# Mutating a minibinder against a WGR domain-containing protein

The target is a WGR domain-containing protein from Exiguobacterium.

Target sequence: MQLIKPINGQNHFWLFEKDGRILYTYHGIIGERLEEPMSEQKFSRFFNLDAYIGELVAEKEKDGYSVVQEADYHEIVVEIFCQDTEYDVIFEHRSNIEEDLNGFLIEIGNGYFFEDDYGPEVIEFVLHIVEPSYVVEPVIEY

Starting binder sequence: MSVSFEELEFLLIIALLVAEILEEIFNEDADVEVEIDEEGGYIRLIFPPDGGGRPIRIFIEPFPSPSHRRLRRRR

The two are predicted to dock like this:
């Protein structure tokens, strides 16, 4: 779950992500790579983690953040036209591709990997993007 | 609808990331060819393993899109 708030022309974000009993928390400015590690907190199985996350979200909403709704995401589709050997190799490595794309987007607070889709001669990786017009800090050569 | 310069820059960053991933997977250097379509925001990446690359198209759509481009249902 991601929340954004425009401050001085930049979109500040909070991200709350649950993985079983672990809550991961990120915050920053969309498009800027954060050097601070994400916060993680483990909870007992008797703790109502969903209700706790709801409280955190409500606190941020009172502070002027808005939850990014599913309908508000932009979709970027990476379409790979490939056959035979290349298709099989990409399919075999799909988890690594997905992890790398997702990791980049989460690190800059600008979305996540949504899904993959497969046809006979094409593979698609679908990304959900919060703000596609935000300039990230350039890669070394760009 | 037009694509802004900042949107094209972000698409380029995604395309370069994909090229880097594919180069690692195939242990080959990719030829990256950037083509900006006047009608939409996509970039064409050409990855030429074994002497014949196919274009990789990266484009932006609002979600949920009225015209899904999904090829088949994923489980």
């Amino acid at each position: 779950m991601q929340l954004i708030k425009p401050i001085n022309g930049q979109n500040h974000f909070w991200l709350f992500e649950k993985d079983g009993r672990i809550l991961y928390t990120y915050h920053g400015i969309i498009g800027e790579r954060l050097e601070e590690p994400m916060s993680e907190q483990k909870f007992s199985r008797f703790f109502n983690l969903d209700a706790y996350i709801g409280e955190l979200v409500a606190e941020k909403e009172k502070d002027g953040y808005s939850v990014v709704q599913e309908a508000d995401y932009h979709e970027i589709v990476v379409e790979i036209f490939c056959q035979d050997t290349e298709y099989d190799v990409i399919f075999e490595h799909r988890s690594n591709i997905e992890e790398d794309l997702n990791g980049f987007l989460i690190e800059i607070g600008n979305g996540y990997f949504f899904e993959d889709d497969y046809g006979p001669e094409v593979i698609e990786f679908v990304l959900h993007i919060v703000e596609p017009s935000y300039v990230v800090e350039p890669v070394i050569e760009y | 609808m037009s694509v802004s310069f900042e949107e094209l820059e972000f698409l380029l960053i995604i395309a370069l990331l994909v090229a880097e991933i594919l180069e690692e997977i195939f242990n080959e250097d990719a030829d990256v060819e950037v083509e900006i379509d006047e009608e939409g925001g996509y970039i064409r990446l050409i990855f030429p393993p074994d002497g014949g690359g196919r274009p990789i198209r990266i484009f932006i759509e609002p979600f949920p899109s009225p015209s899904h481009r999904r090829l088949r249902r994923r489980r």

Every structure and effect on binding below is a model's prediction, presumably reasonable but never measured.

## The third strand and the first helix

What does F59Y+L71E, in the binder's third strand and tail, do to the starting design?

It is predicted to be harmless, and the start remains the incumbent. Y59 keeps the old ring's contact with target E79 and adds a backbone hydrogen bond to target V77, a bond that does not use the new hydroxyl. Position 71 has no lasting contact in either form.

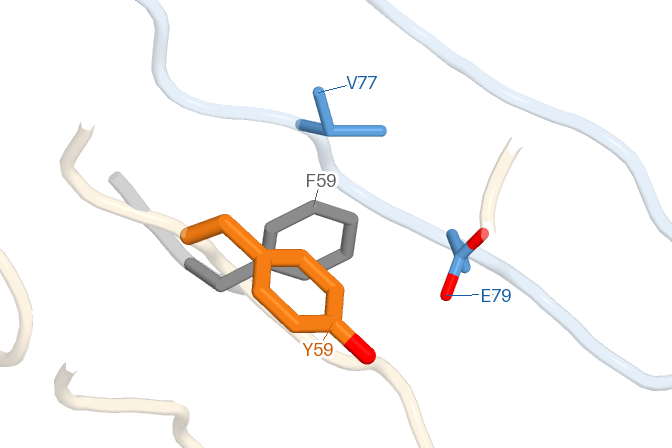
F59Y beside target V77 and E79, with the old side chain gray, the new one orange and target residues blue. Throughout, dashed lines are the polar contacts of just the one model drawn; the discussion ignores those that don't recur across predictions.

How does E9K+I13V+L71F, in the first helix and tail, compare?

It matches the incumbent in silico and is not kept. Position 9 only grazes target V135 with either charge, and position 71 stays free. The shorter V13 loses target V136 but retains target F104, suggesting that this spot tolerates less bulk.

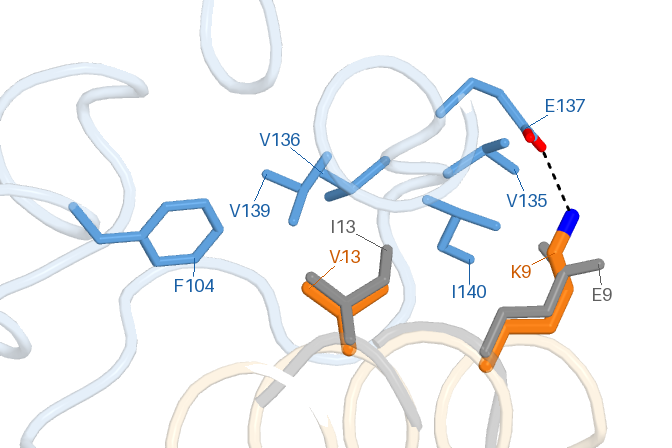
I13V and E9K near target F104, V135 and V136.

What follows from M1H+P66A, in the loops at the binder's two ends?

The pair is predicted to be helpful and is carried forward. Neither position touches the target steadily, before or after. A close approach between the negative charges of binder E24 and target D100 disappears, but it also did so in the first trial without benefit. The contacts do not explain this gain.

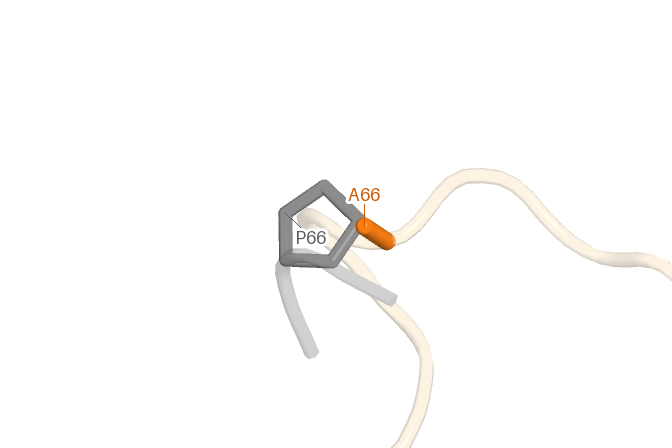
P66A, with no target residue near enough to draw.

How does I21R+F63L, in the first helix and third strand, affect the complex?

Predicted stability is about unchanged, so the incumbent stays. Binder I21 lies against target I97, D100 and L101. Arginine keeps target I97, trades L101 for N96 and forms a salt bridge with D100. Binder L63 gains a backbone hydrogen bond to target E75, while binder V18 and F59 lose packing. These gains and losses may cancel.

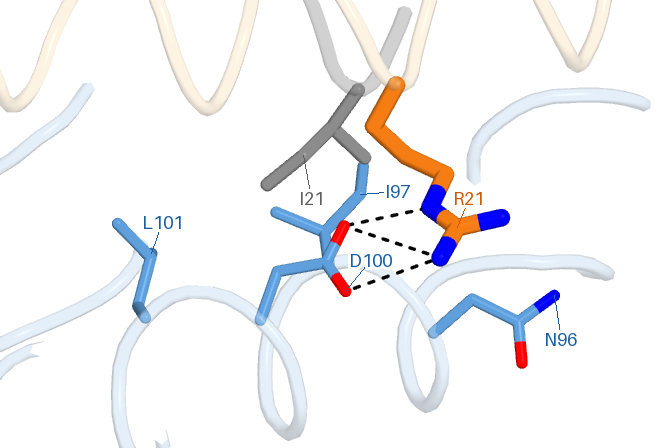
I21R among target N96, I97, D100 and L101.

And what of histidines in the same helix and strand, I21H+I56H?

This variant underperforms in silico and is dropped. H21 hydrogen-bonds to target D100, but H56 gives up isoleucine's contact with target I80. The pose shifts, and binder I25 leaves target I97. Since the previous trial tolerated a polar residue at 21, position 56 is the likelier culprit, though it is not tested alone.

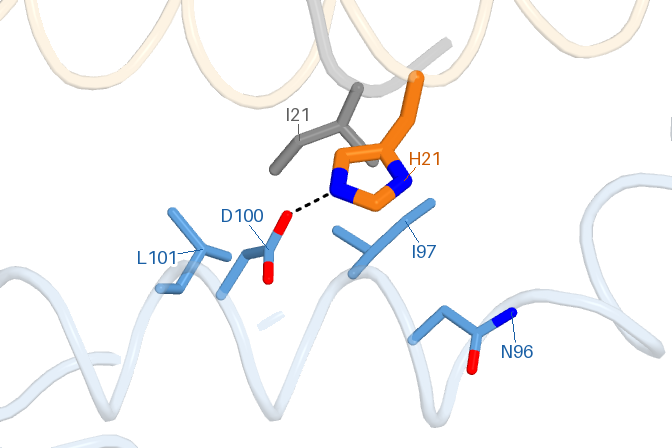
I21H with target N96, I97, D100 and L101.

What happens with S4H+F10N, in the opening loop and first helix?

The mutations are predicted to be very harmful and are discarded. Binder S4 only brushes target S133, but F10 sits among target I76, I108, I129, P132 and V136. Small, polar asparagine makes only glancing contacts, the pose moves, and binder E6 and E7 lose packing. Emptying that hydrophobic pocket probably accounts for much of the damage.

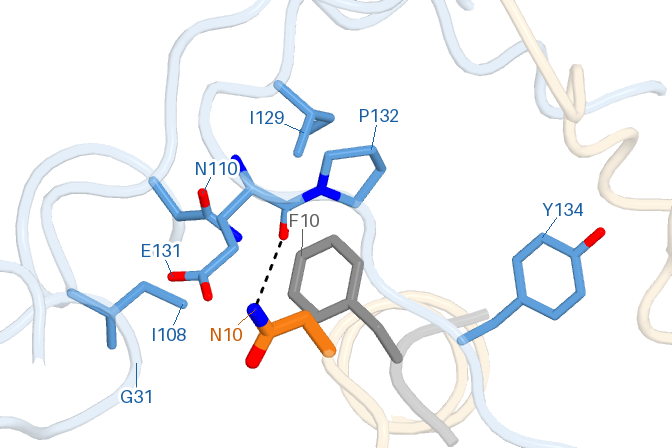
F10N amid target residues including I108, N110, I129 and P132.

What comes of adding aromatic rings to the third strand and tail with E61W+R70F?

The result is a tie in silico, leaving the incumbent in place. Where binder E61 simply rests on target V77, W61 adds a backbone hydrogen bond there and also bonds to target E79. Previously free, position 70 now reaches target F81 and V122, among others. A longer list of contacts need not mean stronger predicted binding.

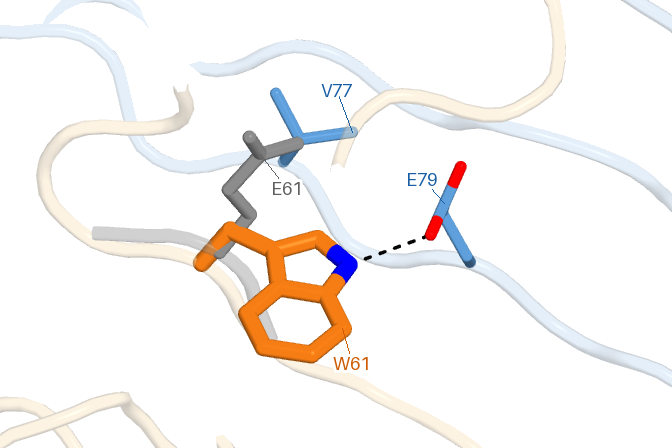
E61W next to target V77 and E79.

How does the binder fare with E6A+F26H+F47M, at both ends of the first helix and in the second strand?

The set is predicted to destabilize the complex greatly and is not kept. A6 loses target V135, and the more polar H26 loses target I90. In a shifted pose, binder M47 and G41 make backbone bonds to target F81 and E75, while binder R57 and F59 lose their packing. Loosening the helix at both ends may allow this rearrangement, but no single mutation can be blamed.

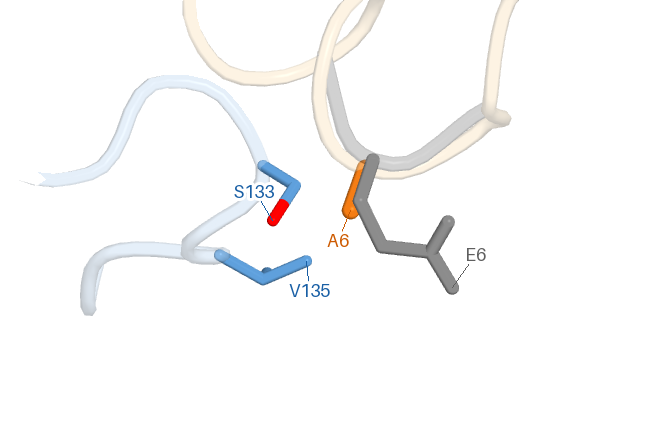
E6A beside target S133 and V135.

## The strand edge and the neighboring helix face

What is the effect of R57Y+P62L+F63E, all in the third strand?

This design outperforms the incumbent in silico and replaces it. Y57 exchanges arginine's packing against target F81 for a backbone hydrogen bond, and E63 makes another with target E75 despite their like charges. L62 reaches target P132, where proline had no steady partner, and binder I60 settles against target V78.

Such bonds suggest two strands pairing into a shared sheet. Proline lacks a backbone NH and often disrupts strands, so its removal may help, although the three mutations cannot be separated.

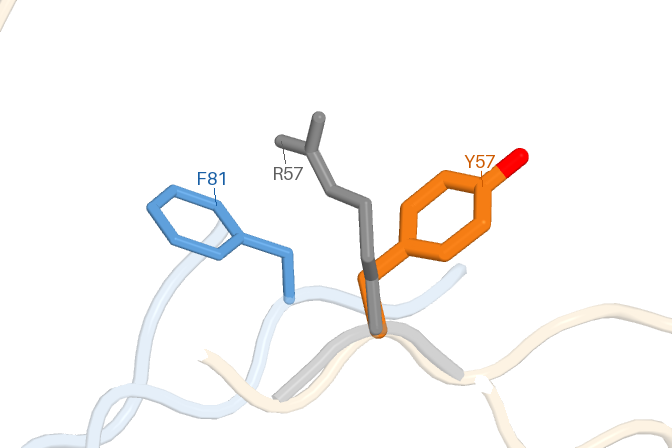
R57Y alongside target F81.

Where does E7I+L22K+A66K, in the first helix and tail, leave the design?

It underperforms by a wide margin in silico and is dropped. I7 keeps target S133 but loses P132, and K66 loses only faint contacts. Binder L22 rests on target I90, whereas lysine finds no steady partner. A charge on the helix's hydrophobic face is a plausible cause, particularly as binder I21 also leaves target L101.

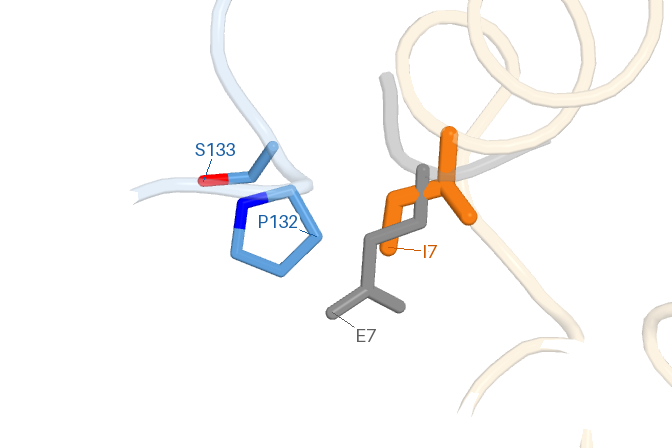
E7I near target P132 and S133.

How does the third strand respond to F59S+I60Y+L62F?

The combination is predicted to be severely harmful, and the incumbent stands. S59 keeps the backbone bond to target E79 but loses the ring's contact with target F81. Y60 only skims the target, where isoleucine fitted against target V78. F62 retains target P132 and adds I76. The lost packing at 59 and 60 may outweigh that addition, or the new rings may be too bulky.

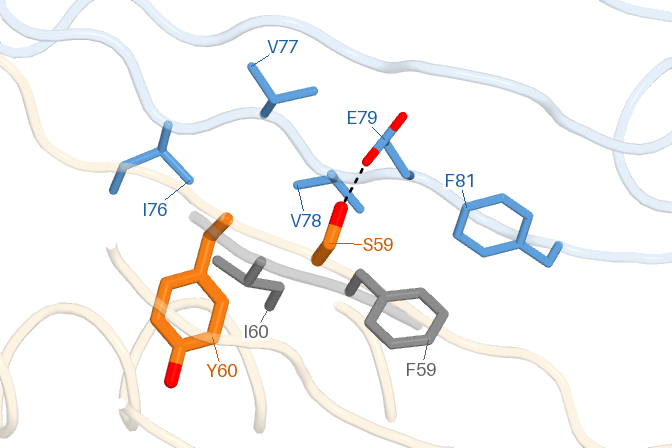
F59S and I60Y along target I76, V77, V78, E79 and F81.

What does F10W+I58R+A66W do across the helix, strand and tail?

It is predicted to destabilize the complex sharply and is rejected. W10 touches a broad patch but leaves target I76 and I129. R58 loses isoleucine's contact with target I80, and W66 is unengaged. As the pose shifts, binder Y57 and F59 lose their backbone bonds. An oversized ring at 10, a charge at 58, or both could be responsible.

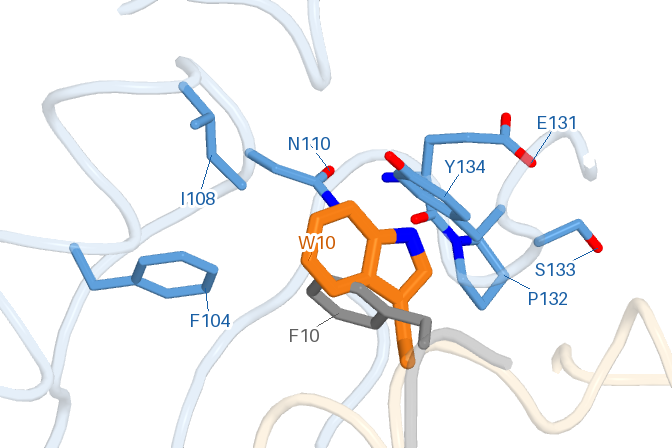
F10W surrounded by target residues including F104, I108, P132 and Y134.

What about P55M+I56V+I58K, where a loop enters the third strand?

These mutations are predicted to be highly harmful and are left behind. In the incumbent, binder I56 meets target C82 and E86, and binder I58 meets target I80. Now V56 and K58 form backbone bonds with target V77 and E75, M55 lies on target V78, and the bonds at binder 57 and 59 vanish. The strand has slipped out of register. Both trials with a positive charge at 58 disrupt the pairing, suggesting that this position needs a hydrophobic residue.

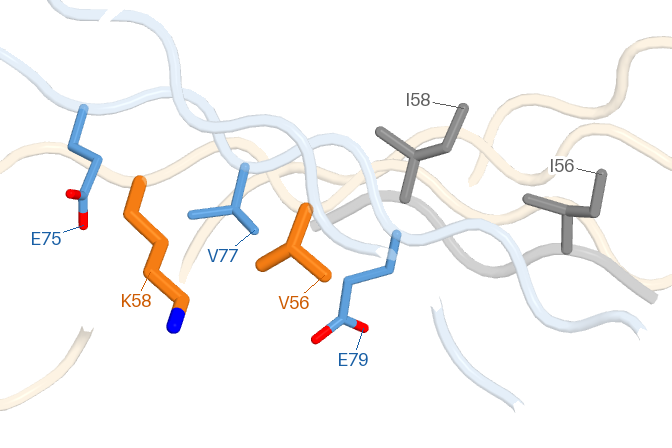
I56V and I58K with target E75, V77 and E79, the old binder overlaid on the new pose.

How does F10M+I25V, within the first helix, turn out?

It is predicted to be harmless, though it is not adopted. V25 preserves contact with target H93 and I97. M10 trades target I76, I108 and I129 for Y134, while binder L62 picks up target I76. Flexible, nonpolar methionine may be easier to accommodate than asparagine or tryptophan, though each came with other mutations.

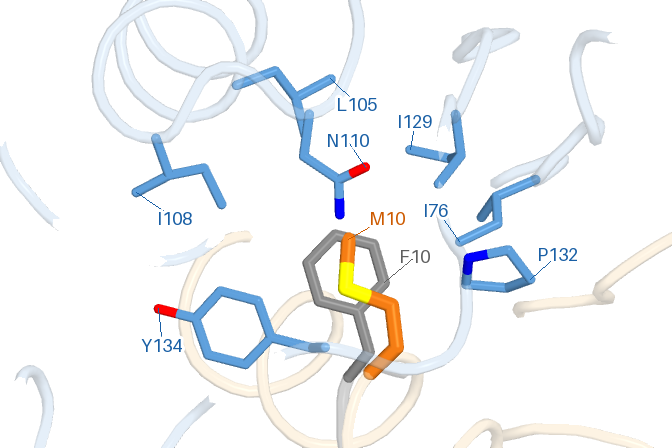
F10M near target residues including I76, I108, I129 and Y134.

What results from F59Y+E61T in the middle of the third strand?

The pair is predicted to stabilize the complex and joins the incumbent. Local contacts stay the same: position 59 bonds to the backbone of target E79 and leans on target F81, while 61 bonds to the backbone of target V77. Elsewhere, binder R54 gains a hydrogen bond to target Q83, and binder R73 forms salt bridges with target E115 and D117.

Threonine favors strands, and replacing glutamate removes a negative charge near an acidic surface. That may explain the gain, but F59Y's earlier tie came in a different background, so it may contribute too.

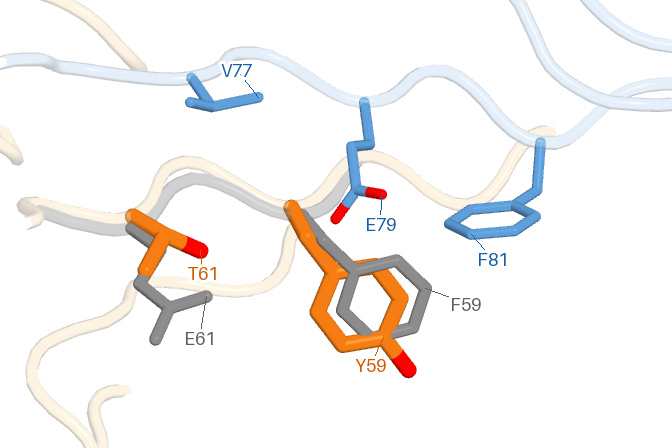
F59Y and E61T opposite target V77, E79 and F81.

## The tail and the helix rim

What does S65I+R73N do in the tail?

The variant performs on a par with the incumbent in silico and is not retained. I65 gains a contact with target H74, while N73 loses arginine's salt bridges to target E115, D117 and E124. Either the new packing compensates, or salt bridges from a presumably mobile tail are worth little.

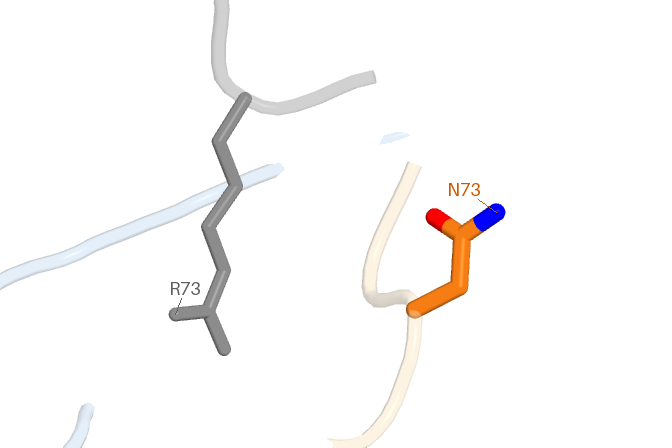
R73N with the old binder overlaid on the new pose and no target residue near enough to draw.

How does E9Y+P64G, in the first helix and just past the third strand, compare?

It is predicted to be neutral, so the incumbent holds. Position 9 moves from target V135 to V136, which binder I13 releases. G64 just grazes target H74, binder E63 gains packing against target E75, and binder I60 leaves target V78. These sites seem to tolerate some reshuffling.

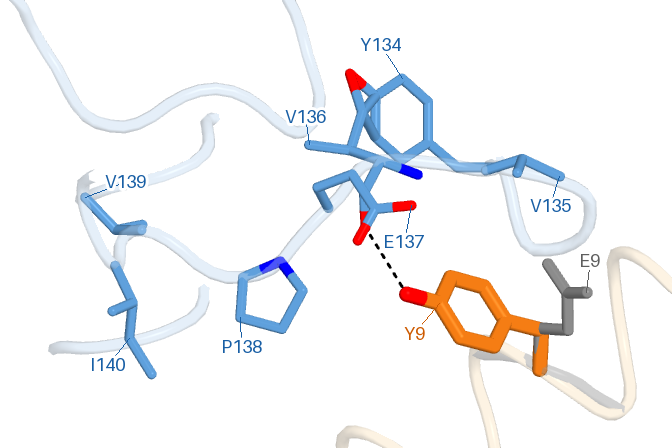
E9Y beside the target stretch from Y134 to I140.

What is the outcome of I13E+R73A, in the helix and tail?

The pair is predicted to be harmless and is not carried forward. E13 swaps hydrophobic contact with target F104 and V136 for a hydrogen bond to target Y134. Tolerance of both valine and glutamate suggests that 13 lies at the rim. A73 gives up arginine's salt bridges, again implying that they are dispensable.

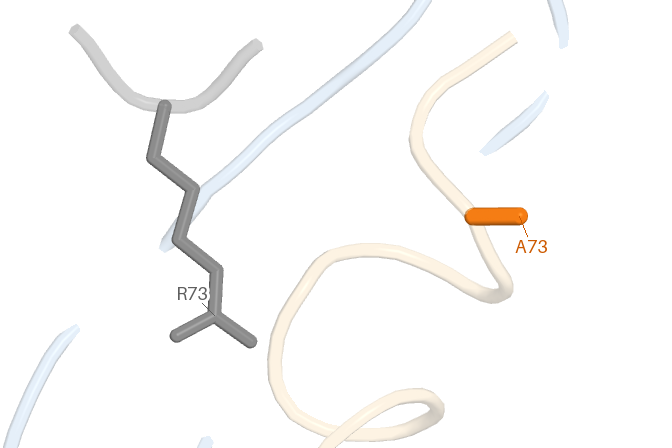
R73A with the old binder superimposed on the new pose and no target residue within drawing range.

## The whole interface

The best design carries M1H+R57Y+F59Y+E61T+P62L+F63E+P66A. It far outperforms the start in silico, and its interface is predicted with confidence.

Final binder sequence: HSVSFEELEFLLIIALLVAEILEEIFNEDADVEVEIDEEGGYIRLIFPPDGGGRPIYIYITLEPSASHRRLRRRR

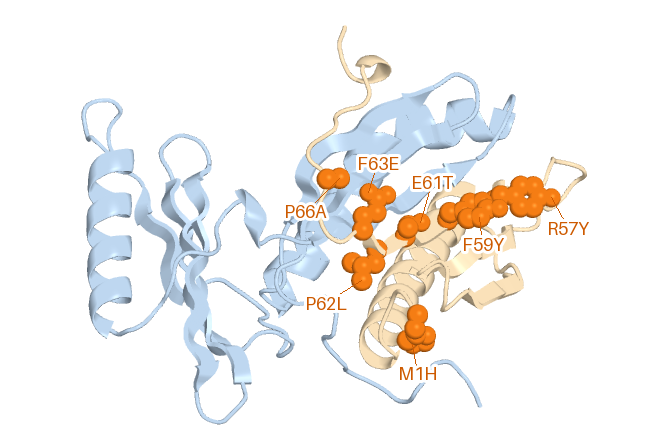
The final complex, with the target pale blue, the binder pale orange and side chains that differ from the start as orange spheres.

The predictions favor a binder that offers this target a hydrophobic helix face beside a pairing strand. On the helix, F10 fills the pocket around target I76, I108 and I129. Binder L11, I14, L17, V18, I21, L22, I25 and F26 continue the nonpolar surface past target F104 to I90. Position 10 appears to suit phenylalanine or methionine, and 21 can accept arginine near target D100.

On the strand, the favored register pairs the backbones of binder 57, 59, 61 and 63 with target F81, E79, V77 and E75, respectively. Between them, the aliphatic I56, I58, I60 and L62 supply packing, and the best design has an aromatic ring at 59 and threonine at 61. Binder positions 9, 13, 71 and 73 appear permissive.

The predictions argue against polar or charged residues at 22, 26, 56 and 58, asparagine or tryptophan at 10, and a small residue at 59 combined with bulky rings at 60 and 62, although each warning comes from mutations made together. Overall, they favor preserving hydrophobic fit and strand register over adding contacts through the tail.